This site on a NIPSNAP domain-containing protein from a Saprospiraceae bacterium offers a binder few large side chains to grip. Its helices and loops are rich in alanine, glycine and proline, with scattered aromatic, amide and acidic groups. A binder must cover this shallow relief without burying polar atoms that have no partner. The structures and outcomes described here are all computed, and none has been measured.

Target sequence: MYIARDTFHIQFGAFKNVLPGLRAAISQNLFPAAGTKILTDFTGESYRIIIEMQFNTLAEYENMLVNGMKDPAWQAWYEGFKPHVKSSNRELLKLIEM

Starting nanobody (VHH): QVQLQESGGGLVQAGGSLRLSCAASGNTISRWVVGWYRQAPGKEREFVAGILEDYLMYADSVKGRFTISRDNAKNTVYLQMNSLKPEDTAVYYCAAFDTRGGLSYWGQGTQVTVSS

In silico complex, binder last:
């Protein structure tokens, strides 16, 4: 089990611009990976949106990178989202089963 | 099944305006992702504008010039294109995505030609 974590640093004052689009994207299942979570700062840096997606295998993750970002519906959503983003980073984490 | 029919394309002078229409039949698309895409000869298809519920989306190259809207009573999505440039010349496609069902529907395309 792998967790892909995308951290987006949002432009100052732009949270009100991105939240409606995120709610709509979730309602339309634009993030189809299992266990998708959307997080923001409770404390800390402020102005972060964190999207975590789960994958059973590395092949599943690679398919999302190669083919998922070419999905026209996802591209449409992303074009509305990205103008409000200052920067982003991605981490791929391995879940340790306890 | 959903069928999409584009209309409103044509030849226009630079600086002019056109309004494209995308009429859907076979199912309502009011809650789907609906978008306009364009493809110029020798180029990859690119996103132009989209609508998802009340969320409007625009490519940087058209922001401020193009406006997407819809009329749910007519099951129709519109693209108002103002201040047209020769670079906007392309075949424009309407697409609607039933993302919960994993289905996509595309229109046949309408040609837009902007002369300088």
């Amino acid at each position: 089990m792998y967790i892909a974590r995308d951290t987006f640093h949002i432009q100052f004052g732009a949270f009100k611009n991105v939240l409606p689009g995120l709610r709509a994207a979730i309602s339309q299942n634009l993030f189809p990976a299992a266990g998708t979570k959307i997080l923001t700062d409770f404390t800390g840096e402020s102005y972060r949106i964190i999207i975590e997606m789960q994958f059973n295998t590395l092949a599943e993750y690679e398919n999302m990178l190669v083919n998922g970002m070419k999905d026209p519906a996802w591209q449409a959503w992303y074009e509305g989202f990205k103008p409000h983003v200052k920067s982003s980073n991605r981490e791929l984490l391995k879940l340790i089963e306890m | 099944q959903v069928q999409l029919q584009e209309s409103g394309g044509g030849l226009v002078q630079a600086g002019g305006s056109l309004r494209l229409s995308c009429a859907a039949s076979g199912n309502t698309i009011s809650r789907w992702v609906v978008g306009w895409y364009r493809q110029a000869p020798g180029k990859e298809r690119e996103f132009v504008a989209g609508i998802l519920e009340d969320y409007l989306m625009y490519a940087d190259s058209v922001k401020g010039r193009f406006t997407i809207s819809r009329d749910n009573a007519k099951n129709t999505v519109y693209l108002q294109m103002n201040s047209l440039k020769p670079e906007d010349t392309a075949v424009y496609y309407c697409a609607a995505f039933d993302t919960r069902g994993g289905l996509s529907y595309w229109g046949q395309g309408t040609q837009v030609t902007v002369s300088s």

Numbering runs sequentially along each chain and follows no antibody scheme. Residues belong to the binder unless marked as the target's. Each variant is built on, and compared with, the best design so far, called the baseline.

Initially, CDR2 lies against target G21, A24, Q28 and the helix around W77, while CDR1 and CDR3 reach target S27 to L30 and P72 to A73. Framework Y37, F47 and W106 add contacts between target P72 and E79.

The first variant combines V33A in CDR1 with F97E and R100Y in CDR3, and scores far below the baseline. No reliable pose is predicted. V33 and F97 normally cover target A73, with F97 also against P72, so shrinking one and charging the other plausibly spoils a nonpolar patch. R100's hydrogen bond to the target S27 backbone is also at stake.

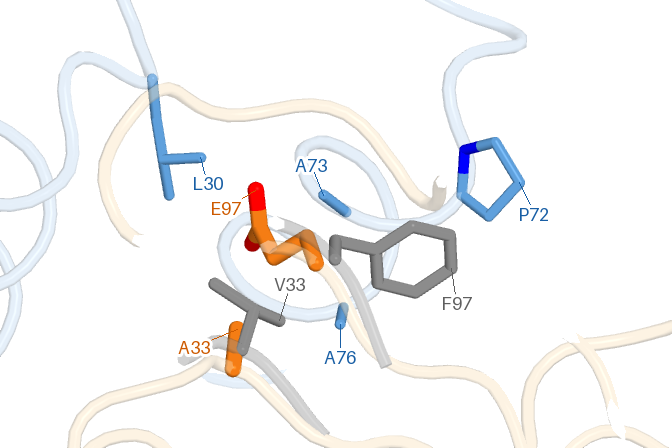
V33A and F97E overlaid on the baseline pose near target P72 and A73, with old side chains gray, new ones orange and target residues blue. Only one of the repeated predictions is pictured each time, with dashes for its possible hydrogen bonds; the description keeps to bonds found in a majority of the models.

With R31Y in CDR1, L52F in CDR2 and F97L, computed binding drops sharply and the placement becomes uncertain. In the baseline, R31 makes a backbone hydrogen bond to target Q28, and L52 rests against target A24 and Q28. The added rings may crowd this area, though no mutation is isolated.

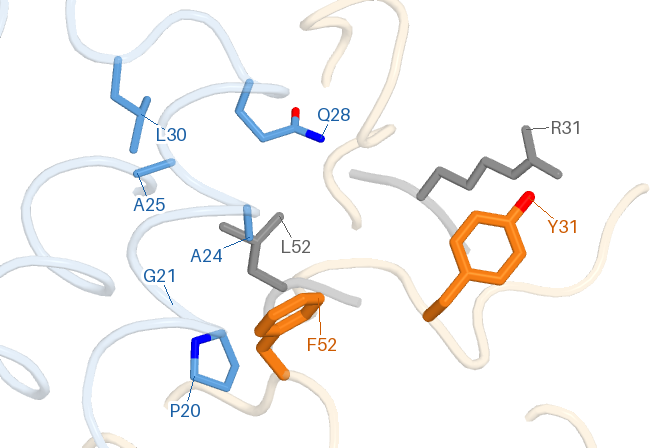
L52F and R31Y near target A24, A25 and Q28.

The combination of L52F, Y58A and R100I is inferior by the score, again without a dependable pose. Y58 in CDR2 only grazes target E79, so the bulkier residue at 52 or the loss of arginine beside target S27 is the likelier cause.

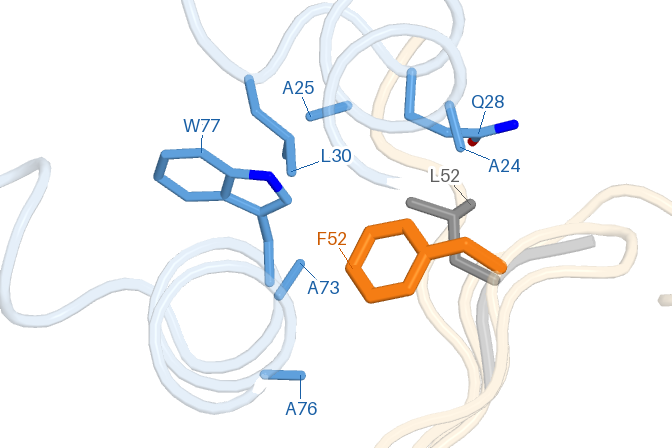
L52F near target A24, A25 and Q28.

L52D, E53S and R100H together score far below the baseline, and the model cannot settle on an arrangement. E53 has only marginal contact with target S27 and Q28. Aspartate at 52 would put a charge where leucine covers target A24, which is probably costly.

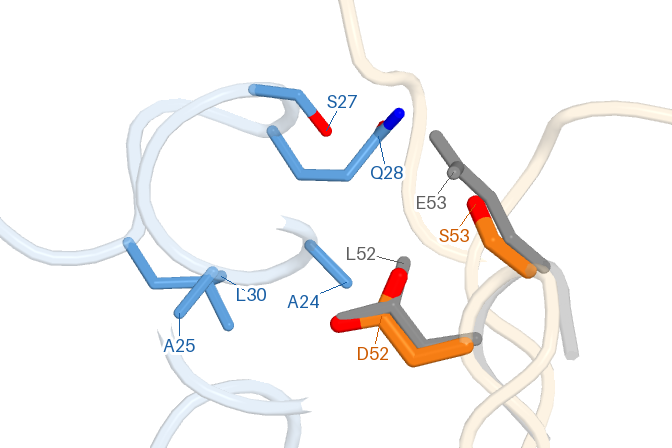
L52D and E53S overlaid on the baseline pose near target A24, S27 and Q28.

Computed binding goes down with L52F, A59I and R100G, and the pose is again unresolved. A59 in CDR2 merely brushes target E79. Positions 52 and 100 once more change together, so their effects cannot be separated.

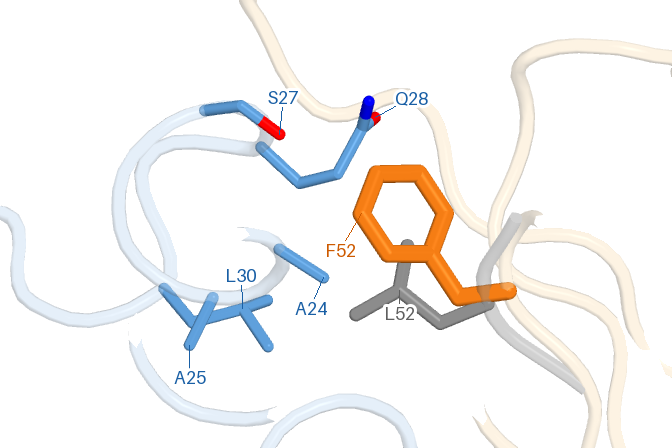
L52F overlaid on the baseline pose near target A24 and Q28.

A variant carrying L52Y, Y55M and F97L is far inferior by the score and has no trustworthy pose. Y55 in CDR2 lies against target G21, W77 and G80 and hydrogen-bonds to the backbone of G80 and F81. Methionine offers neither its flat ring nor its hydroxyl, although the other mutations may contribute.

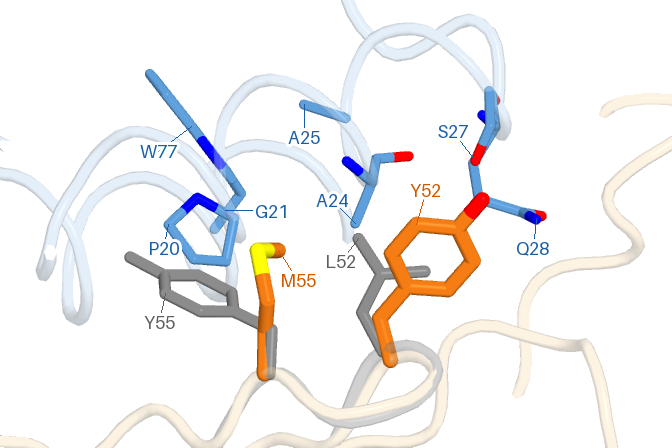
Y55M and L52Y overlaid on the baseline pose near target G21, A24 and W77.

Y55W alone scores above the baseline and is carried forward. Tryptophan retains contact with target G21, W77 and G80, extends over P20 and F81, and trades the tyrosine's hydrogen bonds for one to the target N17 backbone. Glycines leave a helix surface exposed, which probably suits the broader ring.

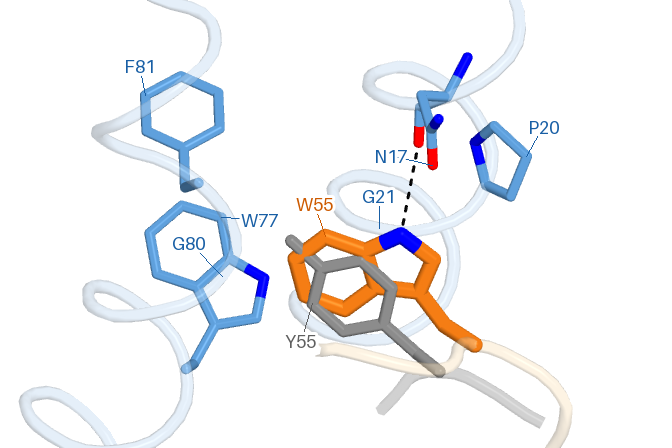
Y55W among target N17, P20, G21, W77, G80 and F81.

Computed binding goes up with R31T, V33L and, in CDR3, G102R, and all three join the baseline. Position 31 gives up its contact with target Q28, while L33 reaches Q28, keeps A76 and leaves A73. Where glycine hardly reached the target, R102 forms a salt bridge with D71, touches N29 and hydrogen-bonds to the Q28 backbone. T99 loses target L30. The charge pair is an appealing explanation, but the credit cannot be assigned.

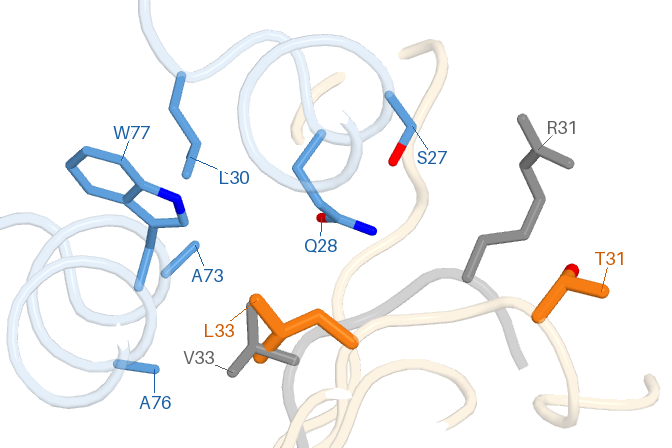
V33L and R31T near target Q28, A73 and A76.

W55F, L56P and F97H score far below this baseline. F55 keeps target P20 and G21 but no longer covers G80 and F81, suggesting that the smaller ring cannot span both helices. Position 56 loses a faint contact with target G80. H97 still meets target P72 and A73, with a more polar ring.

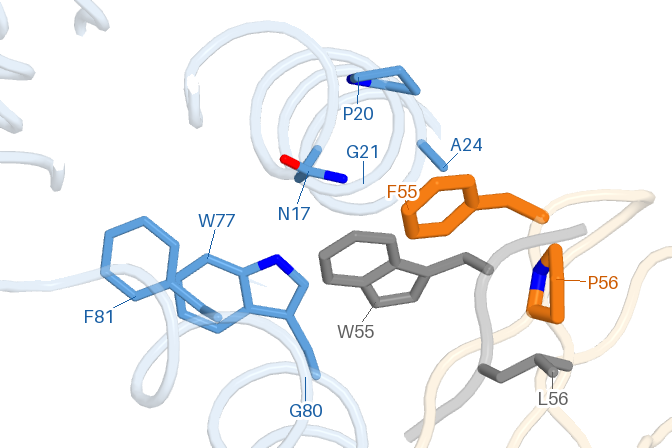
W55F and L56P near target P20, G21, G80 and F81.

A59G, F97L and R102N leave the score essentially level, and the baseline stays. L97 remains against target P72 and A73, and G59 stays marginal. N102 loses the arginine's contacts, including the salt bridge to target D71, while T99 gains a hydrogen bond to the target Q28 backbone. That bridge therefore seems dispensable in this combination.

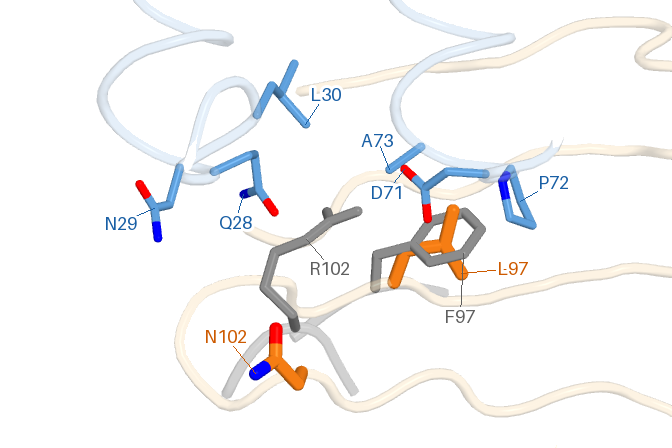
F97L and R102N near target N29, D71, P72 and A73.

D98N in CDR3 also scores about even and is not kept. Neither residue engages the target consistently, which fits the indifference to charge here.

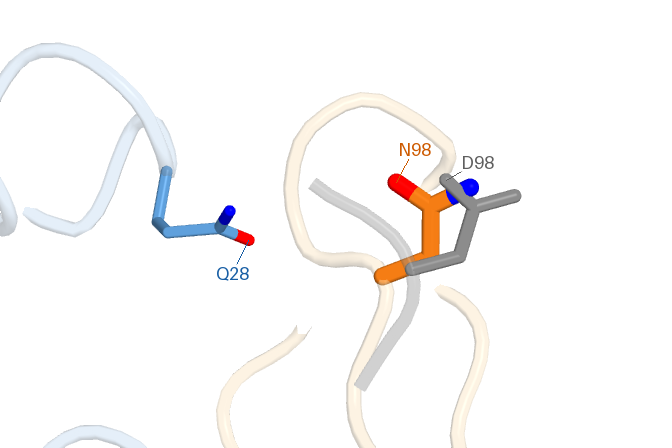
D98N near target Q28.

The variant with D54T and L56P in CDR2 and G101R in CDR3 is superior by the score and becomes the baseline. None of the new residues holds a lasting target contact. However, E53 now lies against target A24 and Q28 and hydrogen-bonds to Q28, and D60 no longer sits near the like-charged target E79. Y37's contact with target P72 and R102's bond to the Q28 backbone are lost. The gain may be indirect, perhaps through loop shape.

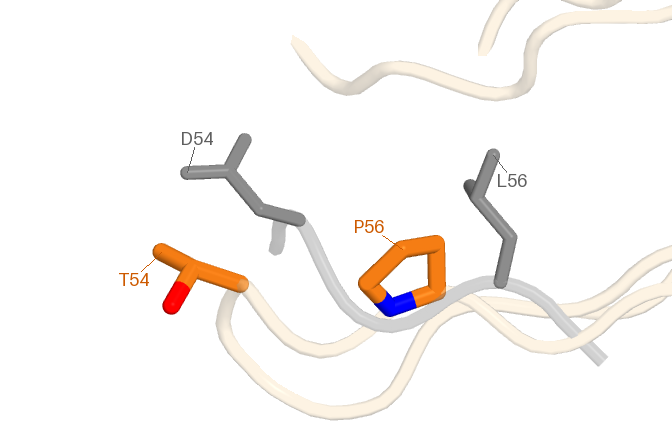
L56P and D54T, with no target residue close enough to be drawn.

With F97L alone, computed binding falls steeply. Leucine still touches target P72 and A73, but E53 loses packing against target A24 and Q28, W55 leaves P20, and D60 again approaches E79. Y37 and W106 gain contact with target P72. Phenylalanine may help position the whole binder, though the earlier level result with F97L shows that this depends on the surrounding sequence.

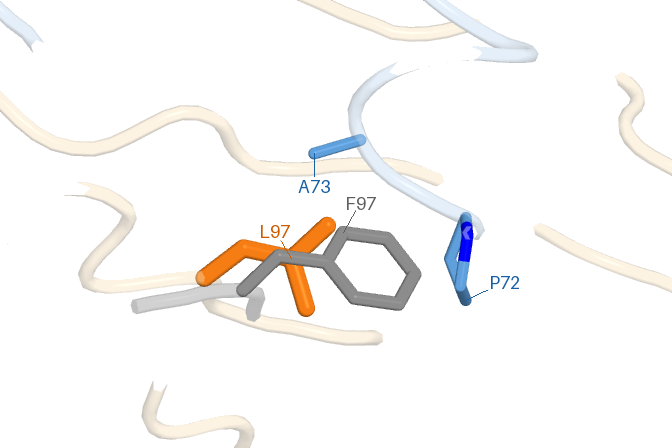
F97L beside target P72 and A73.

W55Y, F97Y and R100L are together far inferior by the score. Y55 retains only target P20 and G21, Y97 keeps A73 but loses P72, and L100 gives up both S27 and Q28. R102 also loses hydrogen bonds that it makes in this baseline to the backbone of target L30 and F31. New contacts from T31, L52 and T99 apparently do not compensate.

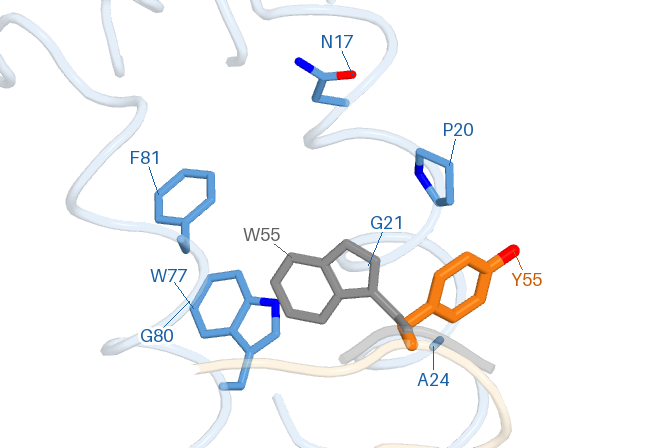
W55Y near target N17, P20, G21 and W77.

Combining L33K, L52F and R102L sends computed binding far down, with no credible pose. Lysine would bring charge to target A73 and A76, which L33 now covers. Leucine at 102 cannot reproduce arginine's polar bonds, and phenylalanine may again crowd target A24.

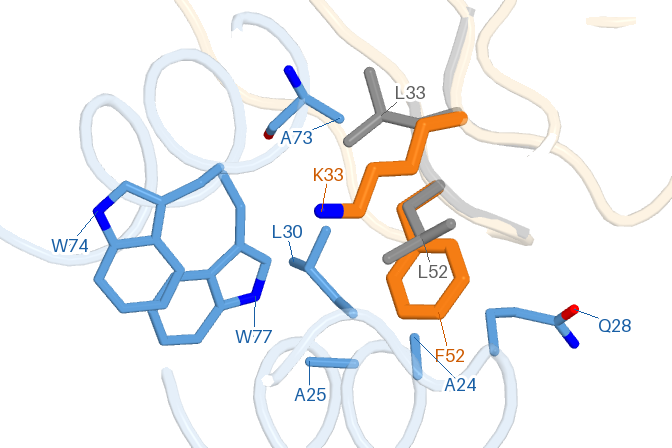
L33K and L52F overlaid on the baseline pose near target A24, Q28 and A73.

L33M, W55A and T99L score below the baseline. A55 just skims target G21, abandoning the tryptophan's broad footprint. M33 exchanges target A76 for W77, and L99 touches target Q28 and L30 but lacks threonine's hydrogen bond. The drop is smaller than with F55 or Y55, so the accompanying changes at 97 may have mattered in those variants.

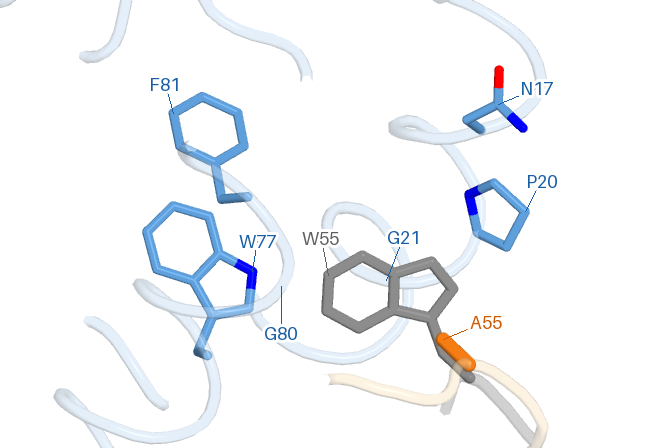
W55A near target P20, G21, W77 and G80.

T31R, L33I and T54D, which restore two starting residues, score far below the baseline. R31 makes a backbone hydrogen bond to target Q28, I33 exchanges target A76 for L30, and D54 stays out of contact. E53 loses packing against target A24 and Q28, and R100 against Q28. These indirect losses may matter, but the contacts do not single out a cause.

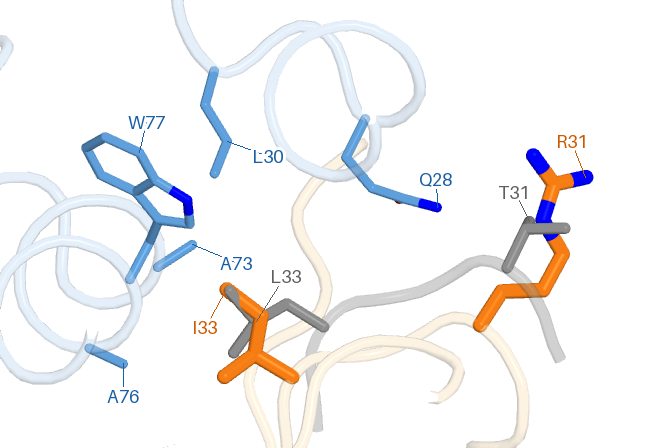
L33I and T31R near target Q28, L30, A73 and A76.

T99S in CDR3 is inferior by the score. Threonine hydrogen-bonds to the target Q28 backbone and leans on L30, whereas serine makes only glancing contacts. R102 also loses its bonds to the backbone of target L30 and F31. A single methyl group thus appears to support both local packing and the loop's polar network.

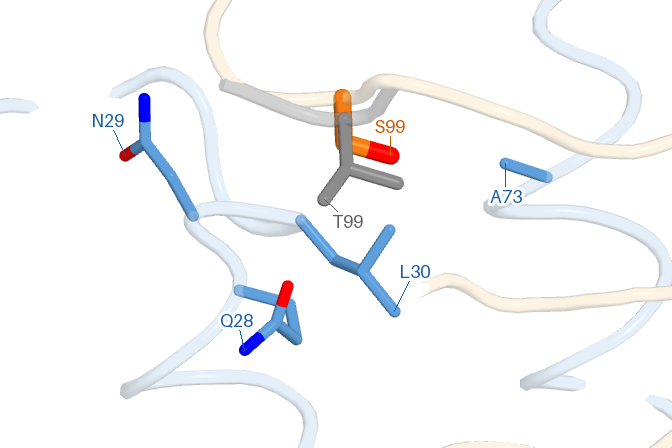
T99S near target Q28, N29, L30 and A73.

The best design overall carries R31T, V33L, D54T, Y55W, L56P, G101R and G102R. It scores far above the start, and its interface is predicted with confidence.

Final sequence: QVQLQESGGGLVQAGGSLRLSCAASGNTISTWLVGWYRQAPGKEREFVAGILETWPMYADSVKGRFTISRDNAKNTVYLQMNSLKPEDTAVYYCAAFDTRRRLSYWGQGTQVTVSS

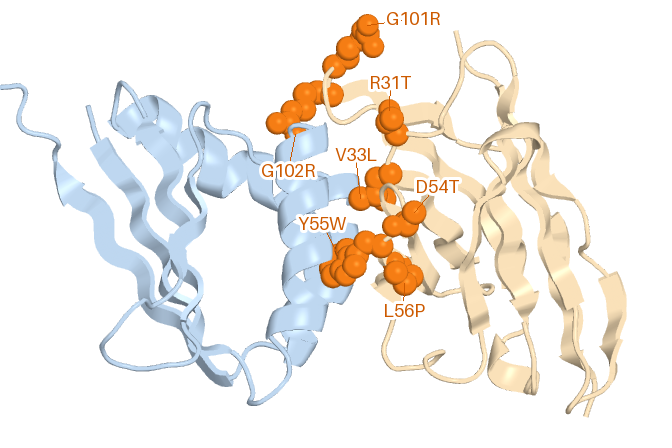
The whole final complex, with the target pale blue, the binder pale orange and side chains that differ from the start as orange spheres.

The predictions favor broad nonpolar cover of the target's helices, together with hydrogen bonds to its backbone. The clearest preferences come from single mutations: tryptophan at 55 across target P20, G21, W77, G80 and F81, phenylalanine at 97 over P72 and A73 in the final context, and threonine at 99 beside Q28 and L30.

With less direct evidence, they favor leucine at 33 against target A73 and A76, and at 52 against A24 and Q28. F47 and M57 extend the cover from target A76 to G80. E53 and R100 supply hydrogen bonds around target S27 and Q28, and R102 reaches D71 and the N29 to F31 backbone, although one variant tolerates its loss. T54, P56 and R101 are favored as a group despite lacking direct contacts.

The changes to avoid are smaller side chains at 55, 97 or 99 and, judging only from combined mutations, charge at 33, 52 or 97, an aromatic ring at 52, and replacement of R100.